Mutations in a nanobody directed at a Clostridioides difficile oxidoreductase

The target was an NAD(P)-dependent oxidoreductase of the short-chain dehydrogenase/reductase family from Clostridioides difficile, possibly represented here by a single domain. Its site comprised a helix, a β-strand, the loop joining them and the end of the chain. The binder was a 126-residue nanobody.

Target sequence: MRKVALVVGGGRSLGEYLSKHLAKVGYNVAIADLNEDNAKKVAEEIKTEFGCKSVGYGCNAIDERQVISTVKAIENDFDRIDLLVYNAGVAVSNKLTDFGY

Starting nanobody: QVQLVESGGGLVQPGGSLRLSCAASGSLFGLSTMGWYRQAPGKQRELVAHIGLYGDTNYADSVKGRFTISRDNAKNTVYLQMNSLKPEDTAVYYCNERSLGVIINGRVISDGYDSWGQGTQVTVSS

Backbone model:
């Protein structure tokens, strides 16, 4: 089975870019974002552009109950999680771009 | 790294029960998930049961209602209780541990890895 990446904050800005890059390098991608519509839009773009599995989820990442519910939903949809990329609330270093390119 | 050792397999009659154990050594510091897979002769390895990061369980349709996965973190052990066994359940059963890779705002916190046991044979026949 393809490895699965969960990208928190993956529906916007750098998170959207990272989600697409992970898809490009061979991950199926679960996208969690406070804005559920953005997460779903990015997931659909990933499916269209890269032909892999992607699903978007609305999730307030500071709310533990929402995080737990979202992780359980992802595990149900994808059967695995291999990589967690947390991209919210702080500056992103160039180390992450090396991982995703 | 973790080493996984499965035990509890054997020969059992249809309708019988077995309890598999998977003891983990040397790890469990990071976030990880645990699962049981099986491989019958001439078939691909398939997921049987999975216990997630927050303890949620998932099962293959073929075993739902008959098998139960559980975890004892104090003993670093994962169990598979198998009830109402059928000949179709005959396979080598493998324990899997999957440690998550974690990247927080561009910093690699941990590398991800898979660990597999050597397997334990379950045979269901009259």

Residues are numbered sequentially along each chain, not by an antibody convention. All structures and binding outcomes were computed, not measured.

Initially, the nanobody's CDR2 lay against the target helix around Val71, while CDR3 paired with the target backbone from Asp82 to Tyr86. Each design was made from the best so far, the parent sequence, and compared with it. Mutated residues always belong to the nanobody.

Design 1. With Thr33→Asp/Gly101→Val, the modelled complex seemed far more loosely bound. Thr33 in CDR1 had grazed target Glu75, and Gly101 in CDR3 had formed backbone hydrogen bonds with target Asp82 and Leu84. No reliable binding arrangement emerged. Aspartate may have repelled Glu75, or branched valine may have crowded the strand pairing. The parent sequence was kept.

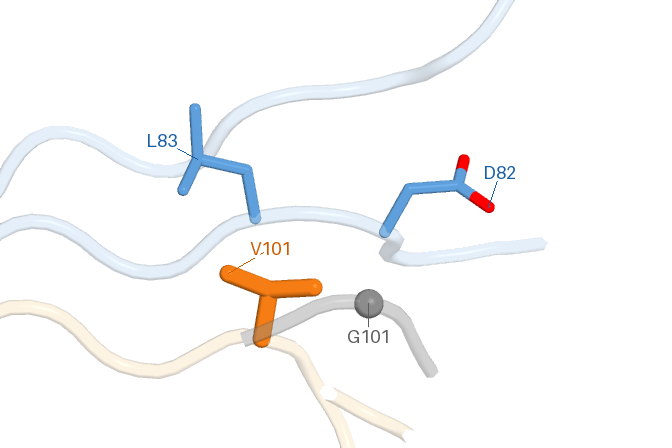
Gly101→Val beside target Asp82 and Leu83, with the old side chain gray, the new one orange and target residues blue. Each close-up shows one of several predicted models, with close polar atoms joined by dashes; the text goes by what most predictions agree on, which may be fewer bonds.

Design 2. Under Leu53→Phe, predicted binding was much worse. This CDR2 leucine had rested against target Val71, its backbone hydrogen-bonded to target Glu75. The variant could not be placed with confidence and was discarded. Although both side chains are hydrophobic, the rigid ring probably fitted this space poorly.

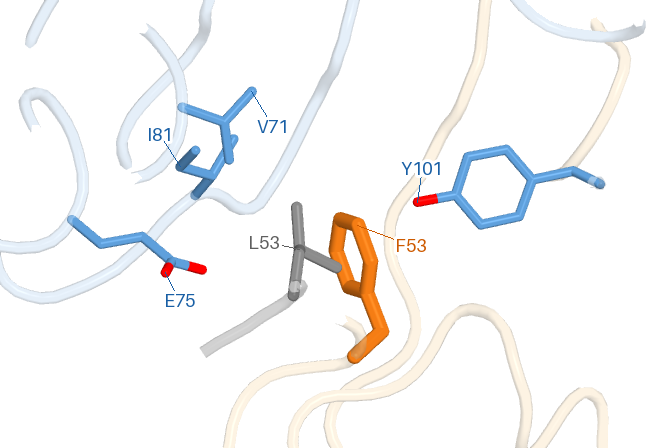
Leu53→Phe with target Val71, Glu75, Ile81 and Tyr101.

Design 3. Given Tyr54→Ser/Arg98→Pro, the nanobody was expected to bind far less strongly. Tyr54 had covered target Ile68 and Val71, and Arg98 in CDR3 had formed a salt bridge with target Asp82. No dependable model resulted. Serine offers little hydrophobic surface, and proline removes the charge while constraining the backbone, so either could have been responsible. Neither was retained.

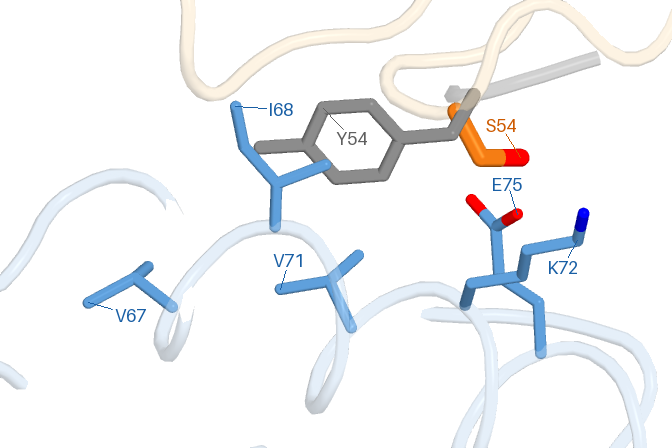
Tyr54→Ser with target Val67, Ile68, Val71, Lys72 and Glu75.

Design 4. The Leu53→Ile/Gly106→Phe variant was dropped, with weaker predicted binding. Ile53 kept the backbone hydrogen bond to target Glu75 but lost contact with Val71, and the nanobody's Asp56 came near the like-charged Glu75. In CDR3, Phe106 reached target Leu14 and Leu18, whereas glycine had only brushed Lys95 and Leu96. The added hydrophobic contact brought no net benefit.

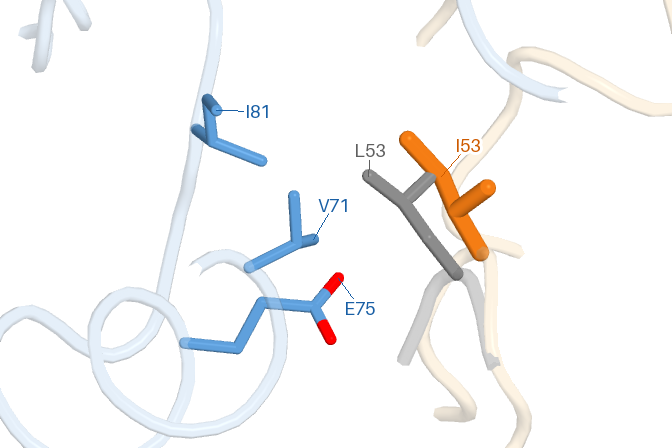
Leu53→Ile with target Val71, Glu75 and Ile81.

Design 5. With Leu53→Gln/Ile104→Thr, the predicted association was far looser, and the parent sequence stood. Leu53 had met target Val71, and Ile104 in CDR3 had met target Tyr86; the variant found no convincing position. A polar amide may suit the Val71 surface badly, although the threonine's share of the loss is unknown.

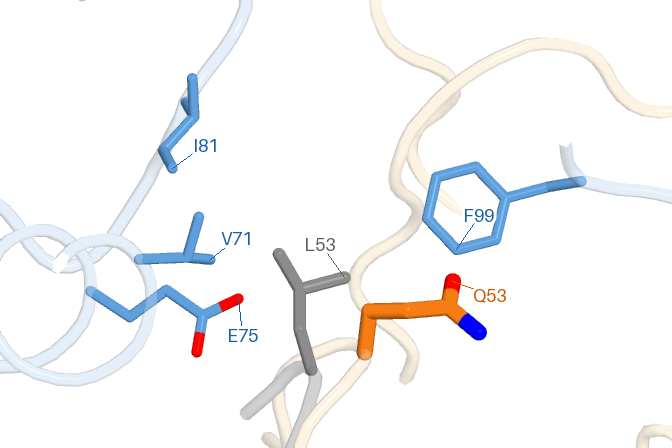
Leu53→Gln with target Val71, Glu75, Ile81 and Phe99.

Design 6. Under Asp56→Ser/Asn105→Ser, computed binding was essentially unaffected, and neither mutation was adopted. Ser56 in CDR2 largely gave up aspartate's contact with target Lys72. Ser105 in CDR3 preserved the hydrogen bonds to the backbone of target Tyr86 and Ala88 and fitted against Ala88. A smaller neutral polar residue apparently could do asparagine's job.

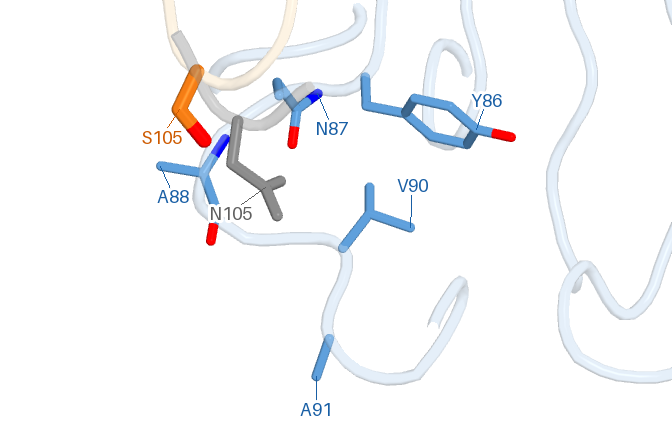
Asn105→Ser with target Tyr86, Asn87, Ala88, Val90 and Ala91.

Design 7. Carrying Ile103→Ser, the nanobody was predicted to bind much less strongly. This CDR3 isoleucine had nestled against target Leu83 and Phe99 while its backbone paired with Leu84 and Tyr86. Serine could in principle make the same backbone bonds, yet no credible complex formed, suggesting that the pairing needed hydrophobic support. The mutation was rejected.

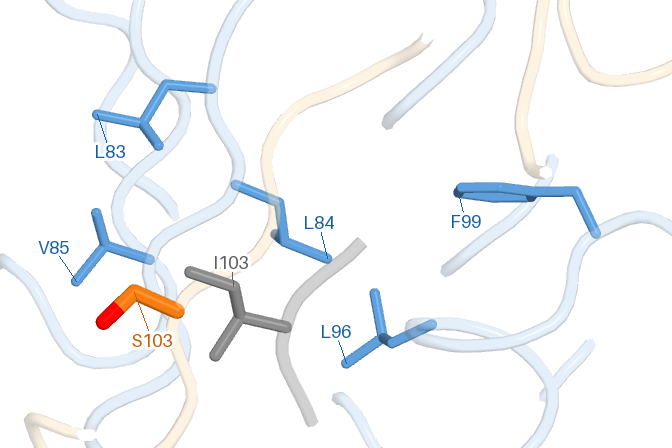
Ile103→Ser with target Leu83, Leu84, Val85, Leu96 and Phe99.

Design 8. The Leu100→Val variant was a keeper, with better predicted binding, and became the parent sequence. This CDR3 residue still touched target Ile81 and Leu84 but exchanged Asp82 for Leu83. Valine, compact and well suited to β-strands, thus had more hydrophobic neighbours, which may explain the gain. It came despite the loss of the nanobody's Arg98 salt bridge to target Asp82.

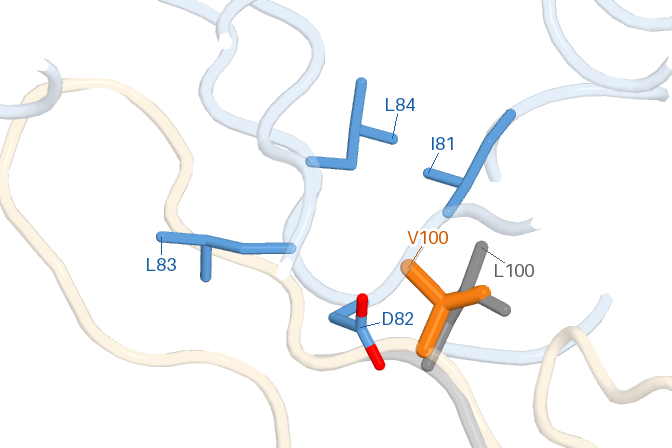
Leu100→Val with target Ile81, Asp82, Leu83 and Leu84.

Design 9. With Leu31→Pro, the modelled complex seemed about as tightly bound. Proline in CDR1 kept leucine's contact with target Phe99 and added Asp98. The nanobody's Arg98 and Asp114 gained salt bridges to target Asp82 and Arg80, respectively, but its Leu53 lost target Ile81 and its Ile109 lost target Tyr101. These shifts may have cancelled. The parent sequence remained.

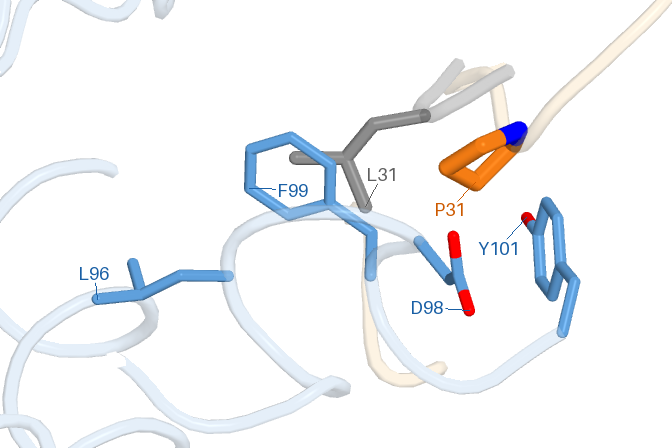
Leu31→Pro with target Leu96, Asp98, Phe99 and Tyr101.

Design 10. Under Phe29→Pro, predicted binding hardly changed, and the mutation was set aside. Both residues merely skimmed target Phe99, so this CDR1 position probably contributed little. Elsewhere, the nanobody's Arg98 regained target Asp82 and its Asn105 met target Ala88, while Leu53 parted from target Ile81.

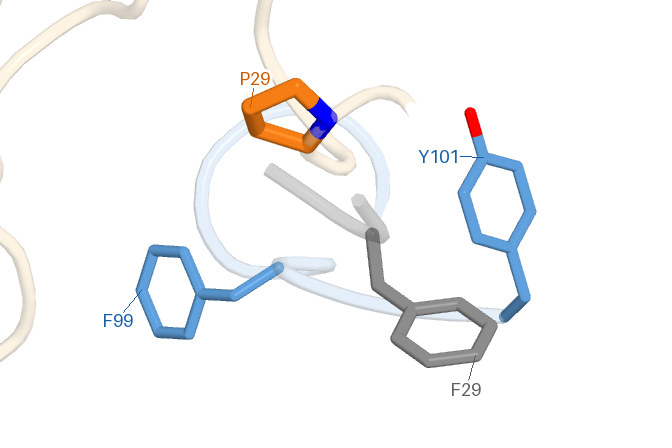
Phe29→Pro with target Phe99 and Tyr101.

Design 11. Bearing Asp56→Lys/Arg98→Ala/Ile104→Met, the nanobody was expected to bind less strongly. Position 56 traded a salt bridge with target Lys72 for one with Asp79, Ala98 removed a positive charge near target Arg80, and Met104 reached beyond target Tyr86 to Leu96 and Thr97. However, the nanobody shifted, pulling Leu53 from target Val71, Glu75 and Ile81. That displacement may have outweighed the new contacts, and all three mutations were abandoned.

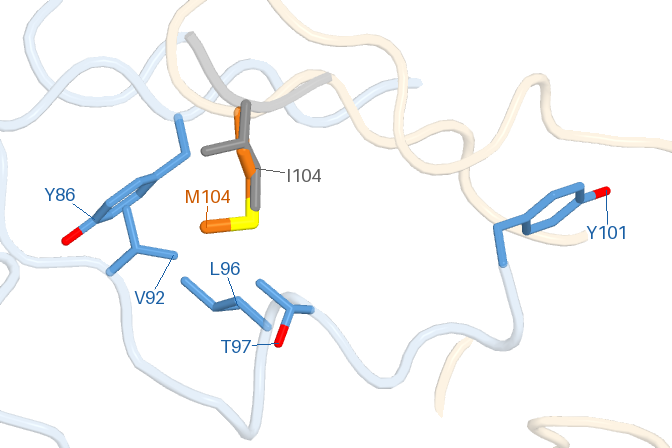
Ile104→Met with target Tyr86, Val92, Leu96, Thr97 and Tyr101.

Design 12. The Gly30→Arg/Asn105→Asp variant was also dropped, its computed binding being worse. Glycine in CDR1 had lain lightly against target Phe99, and arginine found no stable partner. Asp105 retained the backbone pairing with target Tyr86. Again Leu53 lost its helix and loop contacts, and Asp56 approached target Glu75. The cause seemed indirect and could not be assigned to either mutation.

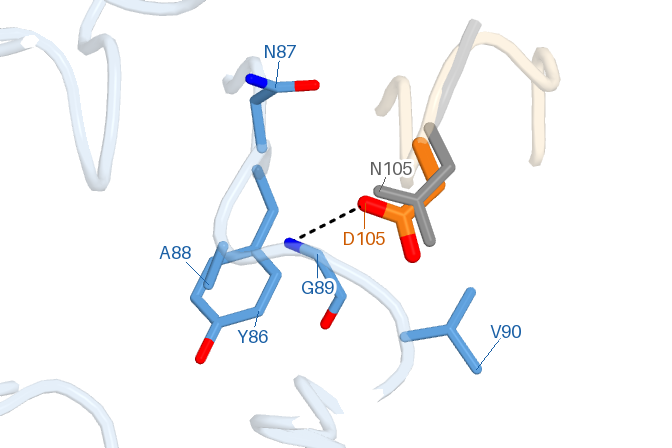
Asn105→Asp with target Tyr86, Asn87, Ala88, Gly89 and Val90.

Design 13. With Gly101→Arg/Ile104→Gln, the predicted complex seemed more tightly bound, and both entered the parent sequence. Arg101 kept the backbone bonds to target Asp82 and Leu84 and added contact with Leu83, perhaps through its long aliphatic stem. Gln104 lay against target Tyr86 as isoleucine had, and neighbouring Asn105 settled against target Asn87 and Ala88. Unlike the valine and threonine tried earlier, neither newcomer branches next to the backbone, which may have helped, though their effects were not separated.

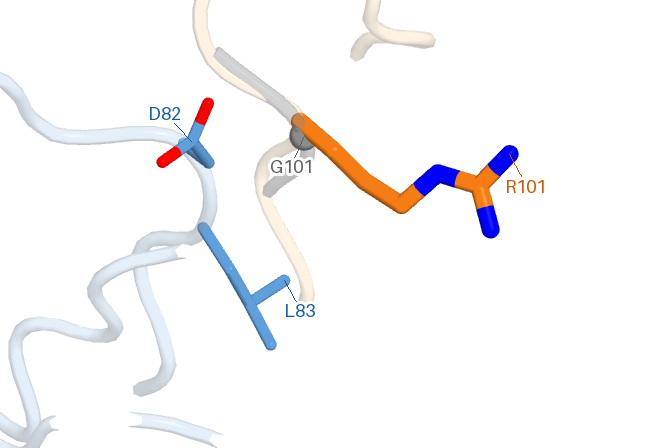
Gly101→Arg with target Asp82 and Leu83.

Design 14. Under Gly52→Asp, predicted binding was far worse, so glycine stayed. This CDR2 residue had just touched target Glu75, and the variant yielded no trustworthy arrangement. Aspartate probably introduced both bulk and a repelling charge.

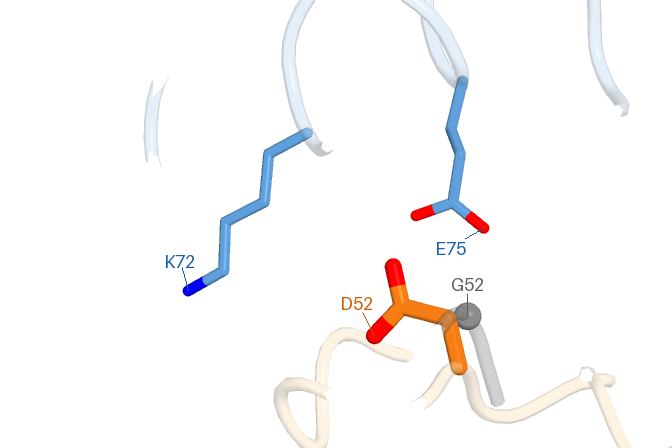
Gly52→Asp, laid onto the earlier design's pose, with target Lys72 and Glu75.

Design 15. Given Gly52→Glu, the nanobody was expected to bind far less strongly, and this too was discarded. The longer acid likewise produced no reliable placement, consistent with repulsion from target Glu75. As only acids were tried, charge could not be distinguished from crowding or from a backbone requirement for glycine.

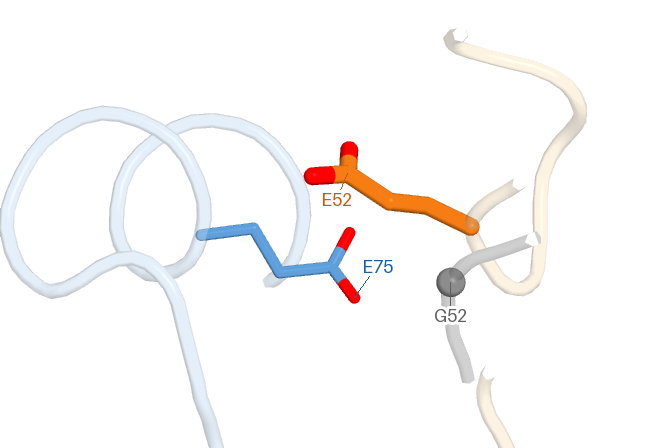
Gly52→Glu with target Glu75.

Design 16. The Leu31→Pro/His50→Tyr/Ser99→Arg variant was kept, with better predicted binding. Pro31 added target Tyr101 to the existing Phe99 contact. In CDR2, where histidine had no steady partner, Tyr50 hydrogen-bonded to the backbone of target Glu75 and lay against Asp79. Arg99 in CDR3, like serine, only grazed target Asp82. The nanobody's Val100 also gained target Phe99 and its Asp114 bridged to target Arg80, although Leu53 lost target Val71 and Ile81. Tyrosine's longer reach is a plausible contributor, but it was never tested alone.

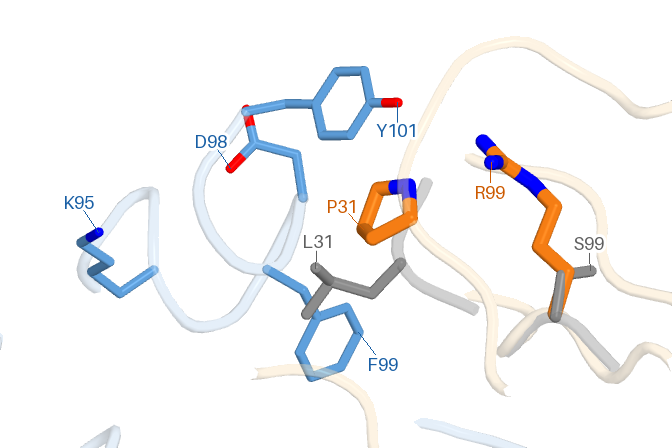
Leu31→Pro/Ser99→Arg with target Lys95, Asp98, Phe99 and Tyr101.

Design 16 was the best overall, carrying Leu31→Pro/His50→Tyr/Ser99→Arg/Leu100→Val/Gly101→Arg/Ile104→Gln. Its interface was modelled with confidence, and its predicted binding far exceeded that of the starting nanobody.

Final nanobody: QVQLVESGGGLVQPGGSLRLSCAASGSLFGPSTMGWYRQAPGKQRELVAYIGLYGDTNYADSVKGRFTISRDNAKNTVYLQMNSLKPEDTAVYYCNERRVRVIQNGRVISDGYDSWGQGTQVTVSS

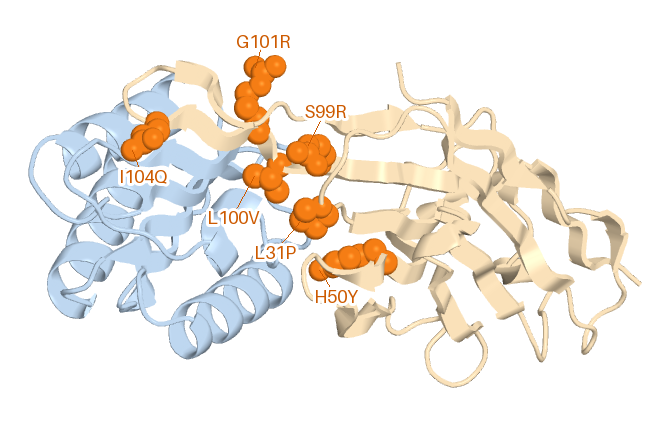
The final complex, with the target pale blue, the nanobody pale orange and side chains that differ from the start as orange spheres.

For this target, the predictions favor a CDR3 that pairs through binder positions 101, 103 and 105 with the target backbone from Asp82 to Tyr86. They favor hydrophobic support for that pairing: a compact valine at 100 and isoleucine at 103, both against target Leu83. Arginine at 101 and glutamine at 104 suited the strand in combination, and a neutral polar residue served at 105.

Along the target helix, the predictions favor the binder's Gly52 and Leu53, with Tyr54 covering target Ile68 and Val71 and Tyr50 reaching Glu75 and Asp79. Binder Pro31 can sit against target Phe99 and Tyr101, although it brought no gain alone. Salt bridges from binder Asp56 and Arg98 appeared less decisive, since predicted binding held up without one or the other. The clearest things to avoid are an acid at binder position 52, an aromatic ring at 53 and a small polar side chain at 103.